The binder covers a mostly greasy patch on the surface of its target, the anaerobic benzoate catabolism transcriptional regulator from Terricaulis silvestris. The patch is built from target residues A61, L64, F65, L75 and F79, with the acidic D76 among them and the loop residues R58, A60, P74, V82 and T83 around its edge. The structures and the binding outcomes in these notes all came from computation; nothing was measured.

Target sequence: MGLKTMKRDERRATATDAAIGKRIRARRLAIAMTQERLAELLGLTFQQVQKYEKGVNRVAASRLFDIAAALNAPLDYFFEGVTSPVTRRAKRGKEAA

The starting binder was a 92-residue helical miniprotein. Its helix 1 placed F15, V19 and L23 against target F65, and F15 also met L75. On helix 3, F75 filled the space between A61, L64, F65 and L75, while I71 touched F79 and L79 covered A61 and S62. Polar contacts framed this core: S68 hydrogen-bonded to D76, the Y72 side chain to the backbone of L75 and D76, and the E82 side chain to the backbone of A61 and S62.

Starting binder sequence: SEEVKKAEETFYKKFSGIVETILKNDNLTEEQFKAQYELLVNVGKIYLEVAKKAPDVSEEEYKKILKSVLIYIVFLKLLIEEKKEEIKLLNN

Backbone model:
């Protein structure tokens, strides 16, 4: 088991991950924050923030909590528009994996 | 109503406190994780009961509240699983 293998298994991006990333980008833009500033607040590179916003990387629960705080938005904001069967499937897929 | 708003505030404040406890603490036991999870579930049940009985909460509004409570509870479960794995790696 390699780190790359674990990351690929955990990072199989879903429509849910893309929807969360879009909400992150939308809120960041609404409060006029740059990707660099958000990355600074999170201790990340701006490339990592870009990947989250594009849905390329799955956002871990602890990271989403920090993002919500940095963007001054309630947690459920990031799940708006992800209440479809895709959201439920992504959660089951995570548990099954 | 004011009762619903109070129950809502209590739920979200409890959630935030629980998350901070989990993130700041590397020494939580399985029993302590379960207690934190059950605390949120119990406060969530109270919030839902208050919302269900409130005459100013429509069925559509109640369904939105239920969905939000479930999202927060599922989120907490995922956070606990992440933290347990982190602790396991530290103790390995």
């Amino acid at each position: 088991m390699g780190l790359k293998t674990m990351k690929r298994d955990e990072r199989r991006a879903t429509a849910t991950d893309a929807a969360i990333g879009k909400r992150i980008r939308a809120r960041r833009l609404a409060i006029a924050m740059t990707q660099e500033r958000l990355a600074e607040l999170l201790g990340l590179t701006f490339q990592q923030v870009q990947k989250y916003e594009k849905g390329v990387n799955r956002v871990a629960a602890s990271r989403l909590f920090d993002i919500a705080a940095a963007l001054n938005a309630p947690l459920d904001y990031f799940f708006e528009g992800v209440t479809s069967p895709v959201t439920r499937r992504a959660k089951r897929g995570k548990e099954a994996a | 109503s004011e009762e619903v708003k109070k129950a809502e505030e209590t739920f979200y404040k409890k959630f935030s406190g629980i998350v901070e406890t989990i993130l700041k603490n590397d020494n939580l036991t399985e029993e302590q994780f379960k207690a934190q999870y059950e605390l949120l579930v119990n406060v969530g049940k109270i919030y839902l009961e208050v919302a269900k009985k409130a005459p100013d909460v429509s069925e559509e509004e109640y369904k939105k509240i239920l969905k939000s409570v479930l999202i927060y509870i599922v989120f907490l479960k995922l956070l606990i699983e992440e933290k347990k794995e982190e602790i396991k790696l530290l103790n390995n």

The effect of F75L on predicted binding, judged against the current lead, was a reduction. Binder F75 had sat at the center of the patch, against A61, L64, F65 and L75 of the target. With leucine there, the model no longer gave a trustworthy placement of the complex. Leucine is greasy but smaller and not aromatic, so it probably filled the space less well. F75 stayed.

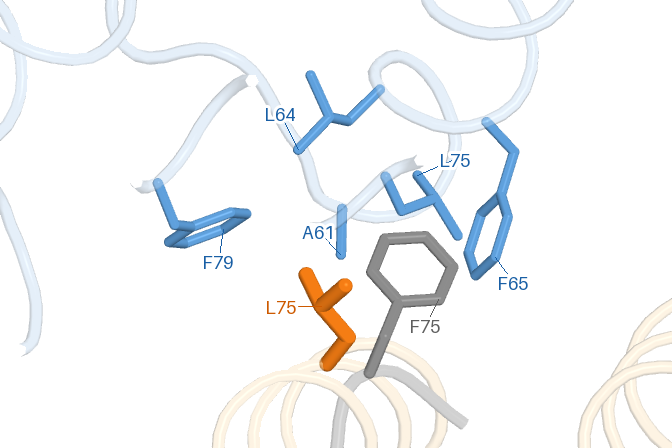
Close-up of F75L, with the old side chain in gray, the new one in orange and target residues A61, L64, F65, L75 and F79 in blue. The close-ups each come from a single predicted structure, whose polar contacts are dashed; some don't hold up in repeat predictions, and the text doesn't count them.

For the binder in complex with the target, E82D was predicted to be an affinity-reducing change. E82 had packed on A60 and A61 and hydrogen-bonded to the backbone of A61 and S62. No reliable arrangement was predicted for the aspartate variant. Aspartate keeps the negative charge on a shorter side chain, so reach was the likely problem. The lead kept E82.

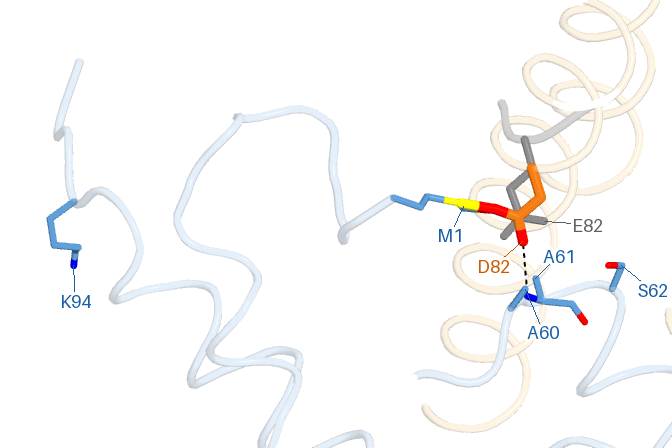
Close-up of E82D, with target residues M1, A60, A61, S62 and K94 drawn.

It was the Y72F + L79N variant whose binding was assessed next, and that binding was predicted to be much weaker than that of the current lead. Y72 had hydrogen-bonded to the backbone of L75 and D76 while packing on both; L79 had lain on A61 and S62. The variant's docking could not be modelled with confidence. One edit removed a hydroxyl and the other put a polar group in a greasy contact, and either could have done the harm. Both were dropped.

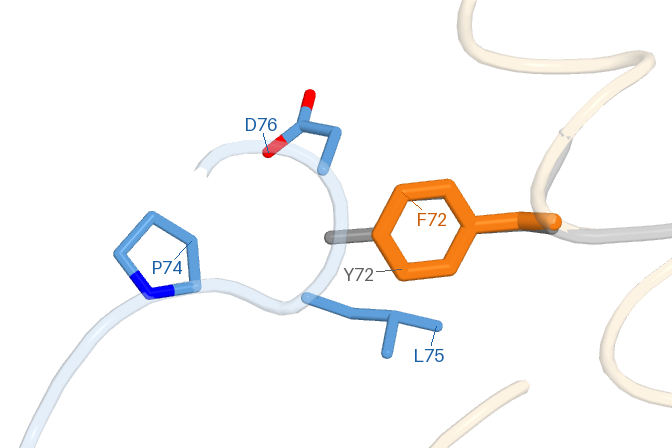
Close-up of Y72F, with the variant laid onto the earlier design's pose and target residues P74, L75 and D76 drawn.

Upon V19T, the complex with the target was predicted to form less readily. V19 had packed on target F65 from helix 1, and with threonine the predicted complex became uncertain. The two side chains are close in size, so the added polarity beside an aromatic ring is the likelier reason. Valine remained in the lead.

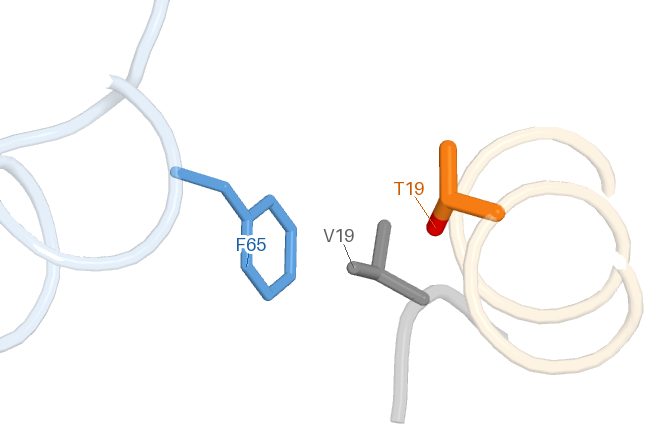
Close-up of V19T, with target residue F65 drawn.

I71A + E82Q likely made the binder, relative to the current lead, a looser one in the predictions. I71 had packed on F79, and E82 had held the backbone of A61 and S62. Neither contact could be placed reliably afterward. Alanine offers less greasy surface and glutamine lacks the charge of glutamate, but the pair was not separated, so the blame cannot be divided. The lead was unchanged.

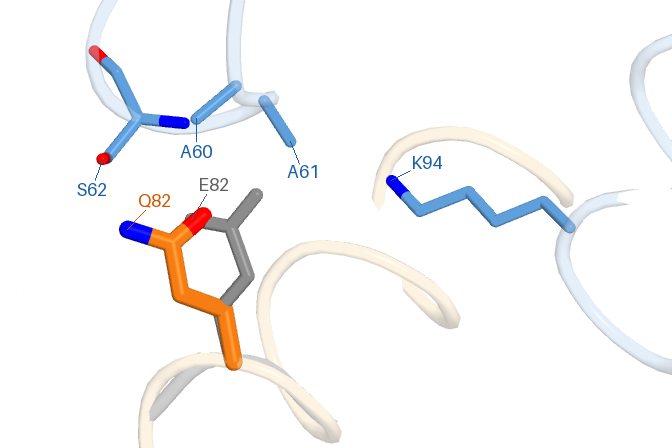
Close-up of E82Q, with the variant laid onto the earlier design's pose and target residues A60, A61, S62 and K94 drawn.

The effect of S68T on predicted binding, judged against the current lead, was neutral. S68 had hydrogen-bonded to D76; threonine only grazed that residue. The binder also shifted in its modelled pose, and L23 lost its packing on F65. Threonine keeps the hydroxyl but adds a methyl group, which may have disturbed the fit. Why these losses carried no predicted cost is unclear. Serine was retained.

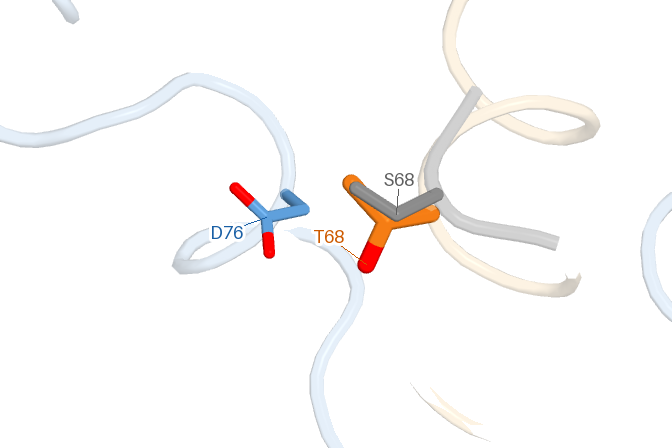
Close-up of S68T, with target residue D76 drawn.

For the binder in complex with the target, F15L + E82M was predicted to be a strongly affinity-reducing change. F15 had packed on F65 and L75, and E82 had made its hydrogen bonds to the backbone of A61 and S62. The prediction lost its hold on the complex. The variant gave up an aromatic ring at one site and a charged, hydrogen-bonding group at the other, with no way to apportion the damage. Neither edit was kept.

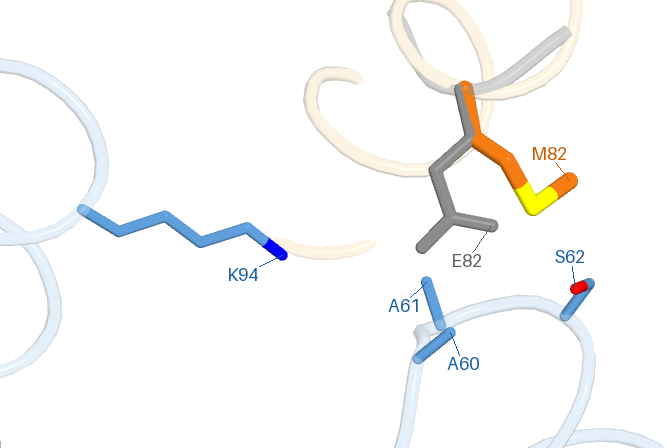
Close-up of E82M, with the variant laid onto the earlier design's pose and target residues A60, A61, S62 and K94 drawn.

It was the S16K variant whose binding was assessed here, and that binding was predicted to be stronger than that of the current lead. S16 had made no lasting contact with the target. K16 brushed F65, I71 gained packing on D76, and L23 lost its contact with F65. Lysine's longer side chain may simply have reached the ring where serine could not, though such modest changes explain the gain only in part. S16K was carried forward.

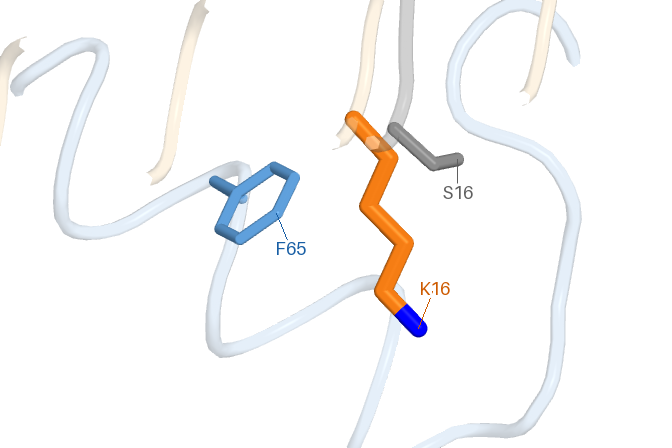
Close-up of S16K, with target residue F65 drawn.

Upon F75G, the complex with the target was predicted to form far less readily. In the current lead F75 packed on A61, L64, F65, L75 and F79. Glycine has no side chain to put there, which probably left the middle of the interface empty, and no dependable pose was predicted. F75 was kept.

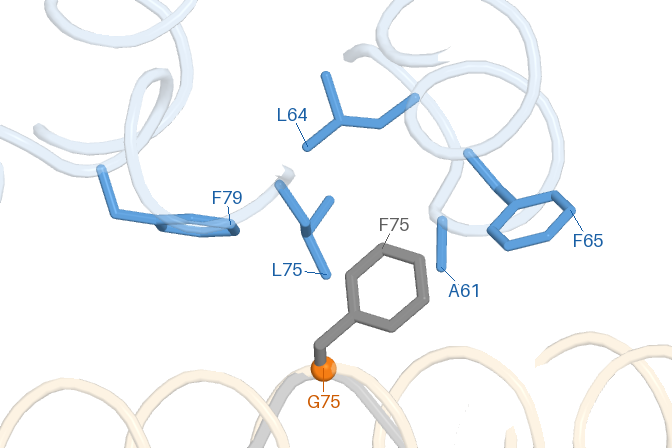
Close-up of F75G, with the variant laid onto the earlier design's pose and target residues A61, L64, F65, L75 and F79 drawn.

F15M likely made the binder, relative to the current lead, a looser one in the predictions. Where F15 had packed on F65 and L75, M15 only skimmed L75. L23 regained packing on F65 and Y72 gained a hydrogen bond to D76, but these did not make up the difference. Methionine is greasy and flexible but has no ring, a likely reason for the weaker contact. The lead kept F15.

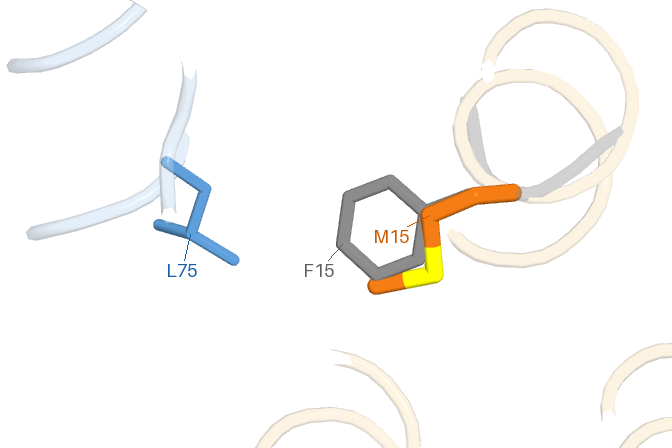
Close-up of F15M, with the old binder laid onto the new pose and target residue L75 drawn.

The effect of V74S on predicted binding, judged against the current lead, was an improvement. V74 had made no steady contact with the target. S74 packed on P85, and the whole binder settled slightly differently. Serine's small size may have allowed that closer approach, although the shift makes a local explanation uncertain. V74S joined S16K in the lead.

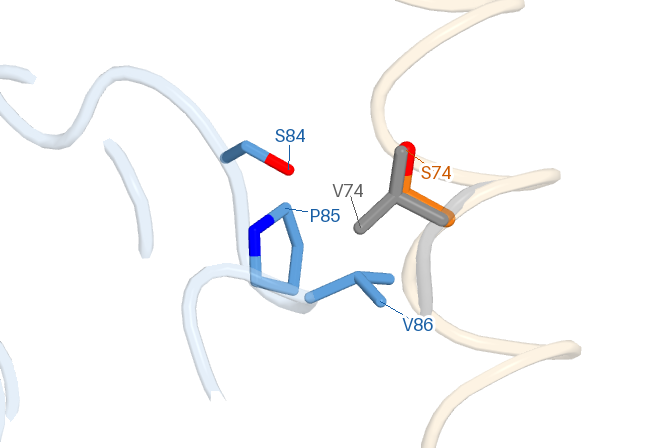
Close-up of V74S, with the old binder laid onto the new pose and target residues S84, P85 and V86 drawn.

For the binder in complex with the target, F75L, now tried on the updated lead, was predicted to be a strongly affinity-reducing change. F75 was packing on A61, L64, L75 and F79, and with leucine the interface could no longer be modelled reliably. The smaller, non-aromatic side chain again seems a poor substitute. Phenylalanine stayed.

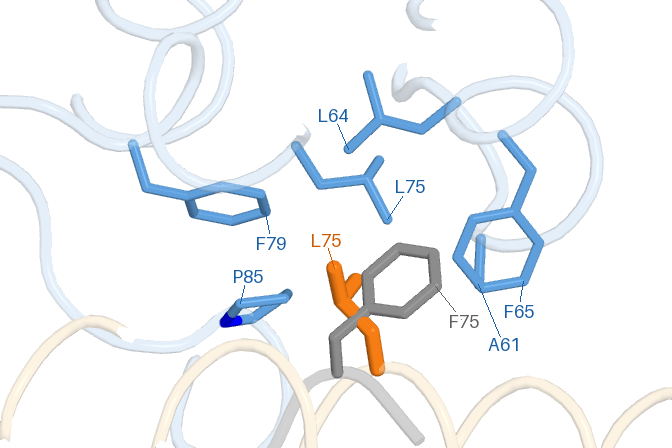
Close-up of F75L on the updated lead, with target residues A61, L64, F65, L75, F79 and P85 drawn.

It was the E8K + E81I variant whose binding was assessed next, and that binding was predicted to be stronger than that of the current lead. E8 had made no lasting contact with the target, and neither did K8. E81 had grazed R88, a contact that I81 did not keep. The pose moved as well. The contacts do not explain the gain, nor show which edit produced it. Both were carried forward.

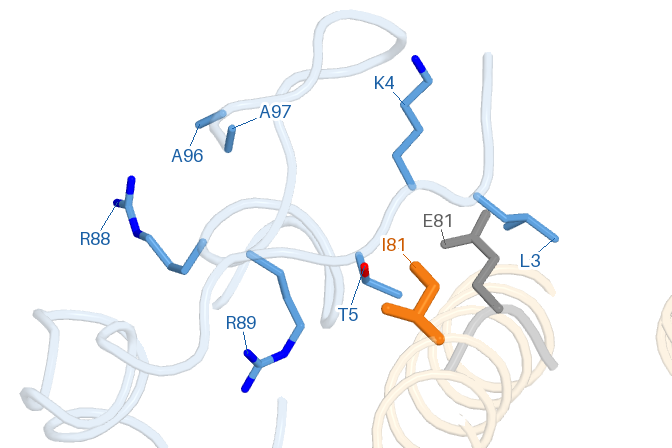
Close-up of E81I, with target residues L3, K4, T5, R88, R89, A96 and A97 drawn.

Upon Y12V + L78V, the complex with the target was predicted to form more readily. Residue 12 made no lasting contact before or after. L78 had packed on A61 and R89, whereas V78 merely touched A61. Contact at position 78 therefore shrank while predicted binding improved, and nothing seen at the interface offers a reason. Both valines entered the lead.

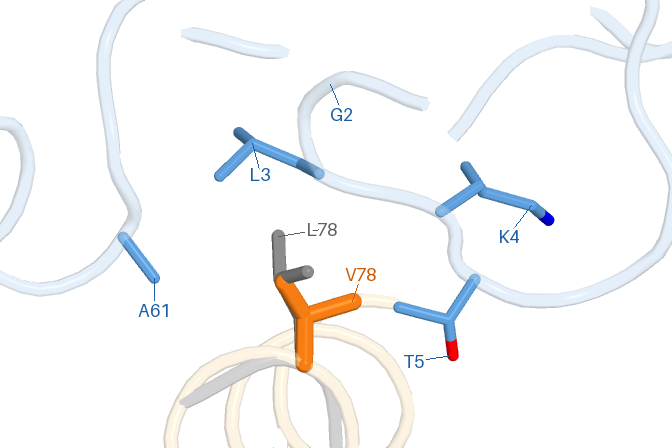
Close-up of L78V, with the old binder laid onto the new pose and target residues G2, L3, K4, T5 and A61 drawn.

E82Y likely made the binder, relative to the current lead, a much looser one in the predictions. E82 was packing on A60 and A61 and hydrogen-bonding to the backbone of A61. Tyrosine is bulkier and uncharged, and probably could not take over that role; the modelled complex lost its definition. Glutamate was retained.

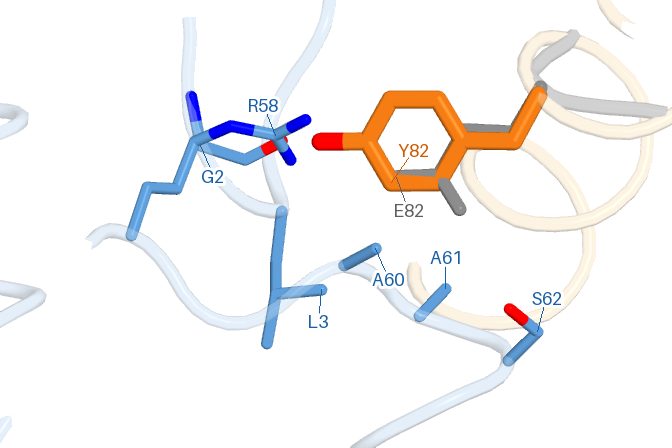
Close-up of E82Y, with the variant laid onto the earlier design's pose and target residues G2, L3, R58, A60, A61 and S62 drawn.

The effect of K16R on predicted binding, judged against the current lead, was neutral. Lysine and arginine both packed on target F65, despite some movement of the binder. Both are long and positively charged, which likely explains why they were interchangeable here. The lead kept K16.

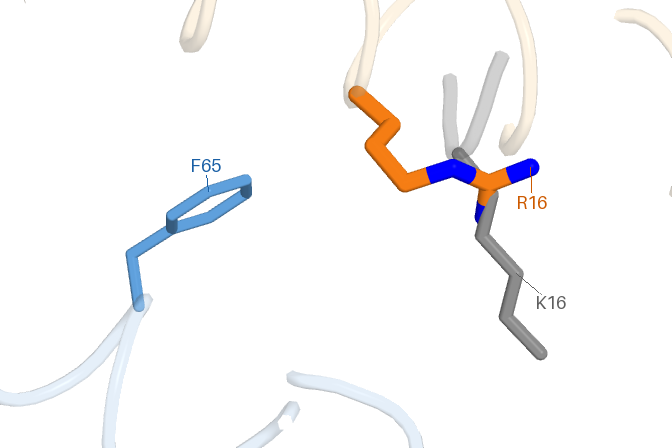
Close-up of K16R, with target residue F65 drawn.

For the binder in complex with the target, S74Y + V78S was predicted to be an affinity-reducing change. S74 no longer had a steady contact in the lead, and Y74 only skimmed F79; residue 78 grazed A61 either way. The pose shifted, and E82 gained hydrogen bonds to S62, including its backbone. Those additions did not rescue the variant, and the contacts do not show why. Both edits were set aside.

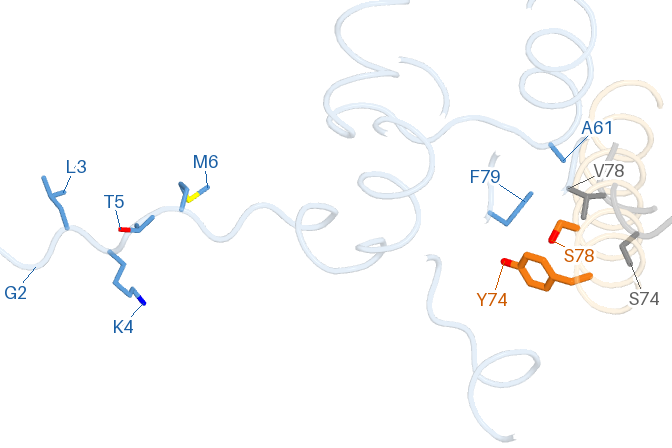
Close-up of S74Y + V78S, with target residues G2, L3, K4, T5, M6, A61 and F79 drawn.

The final lead therefore carried E8K, Y12V, S16K, V74S, L78V and E81I, and its predicted binding was far stronger than that of the starting design.

Final binder sequence: SEEVKKAKETFVKKFKGIVETILKNDNLTEEQFKAQYELLVNVGKIYLEVAKKAPDVSEEEYKKILKSVLIYISFLKVLIIEKKEEIKLLNN

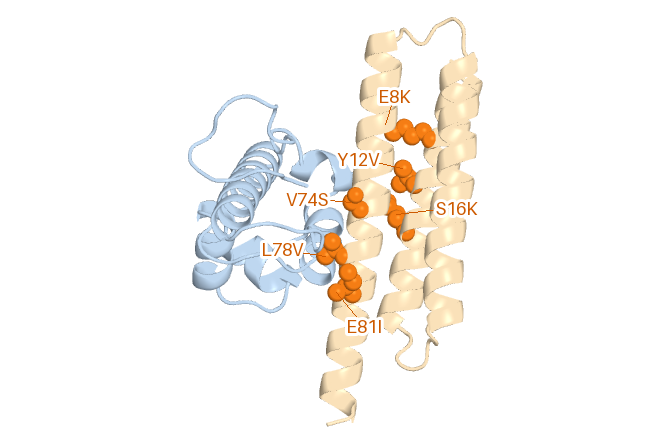
The whole final complex, with the target in pale blue, the binder in pale orange and the side chains that differ from the start as orange spheres.

The predictions favor a binder that fills the patch around F65, L75 and F79 with greasy side chains, aromatic at the center. Position 75 wants phenylalanine: leucine failed on two different leads, and glycine failed too. Position 15 also favors phenylalanine, since methionine alone weakened predicted binding. At 19, valine suits F65 better than threonine. Isoleucine at 71 and leucine at 79 fit the same greasy pattern, but their replacements were tried only alongside other edits.

At the rim, position 82 calls for glutamate, with both its length and its charge: aspartate and tyrosine each failed alone, while glutamine and methionine failed in company. Y72 is best kept for its contacts with L75 and D76, though its own share was never isolated. S68 tolerates threonine. Position 16 favors a long, positively charged side chain beside F65, either lysine or arginine.

Outside the core, serine at 74 was favored over valine. The gains that came with K8 and I81, and with V12 and V78, belong to pairs and remain unexplained by contacts. What to avoid is clearer: shrinking the central aromatics, putting threonine against F65, or replacing the glutamate that holds the backbone near A61.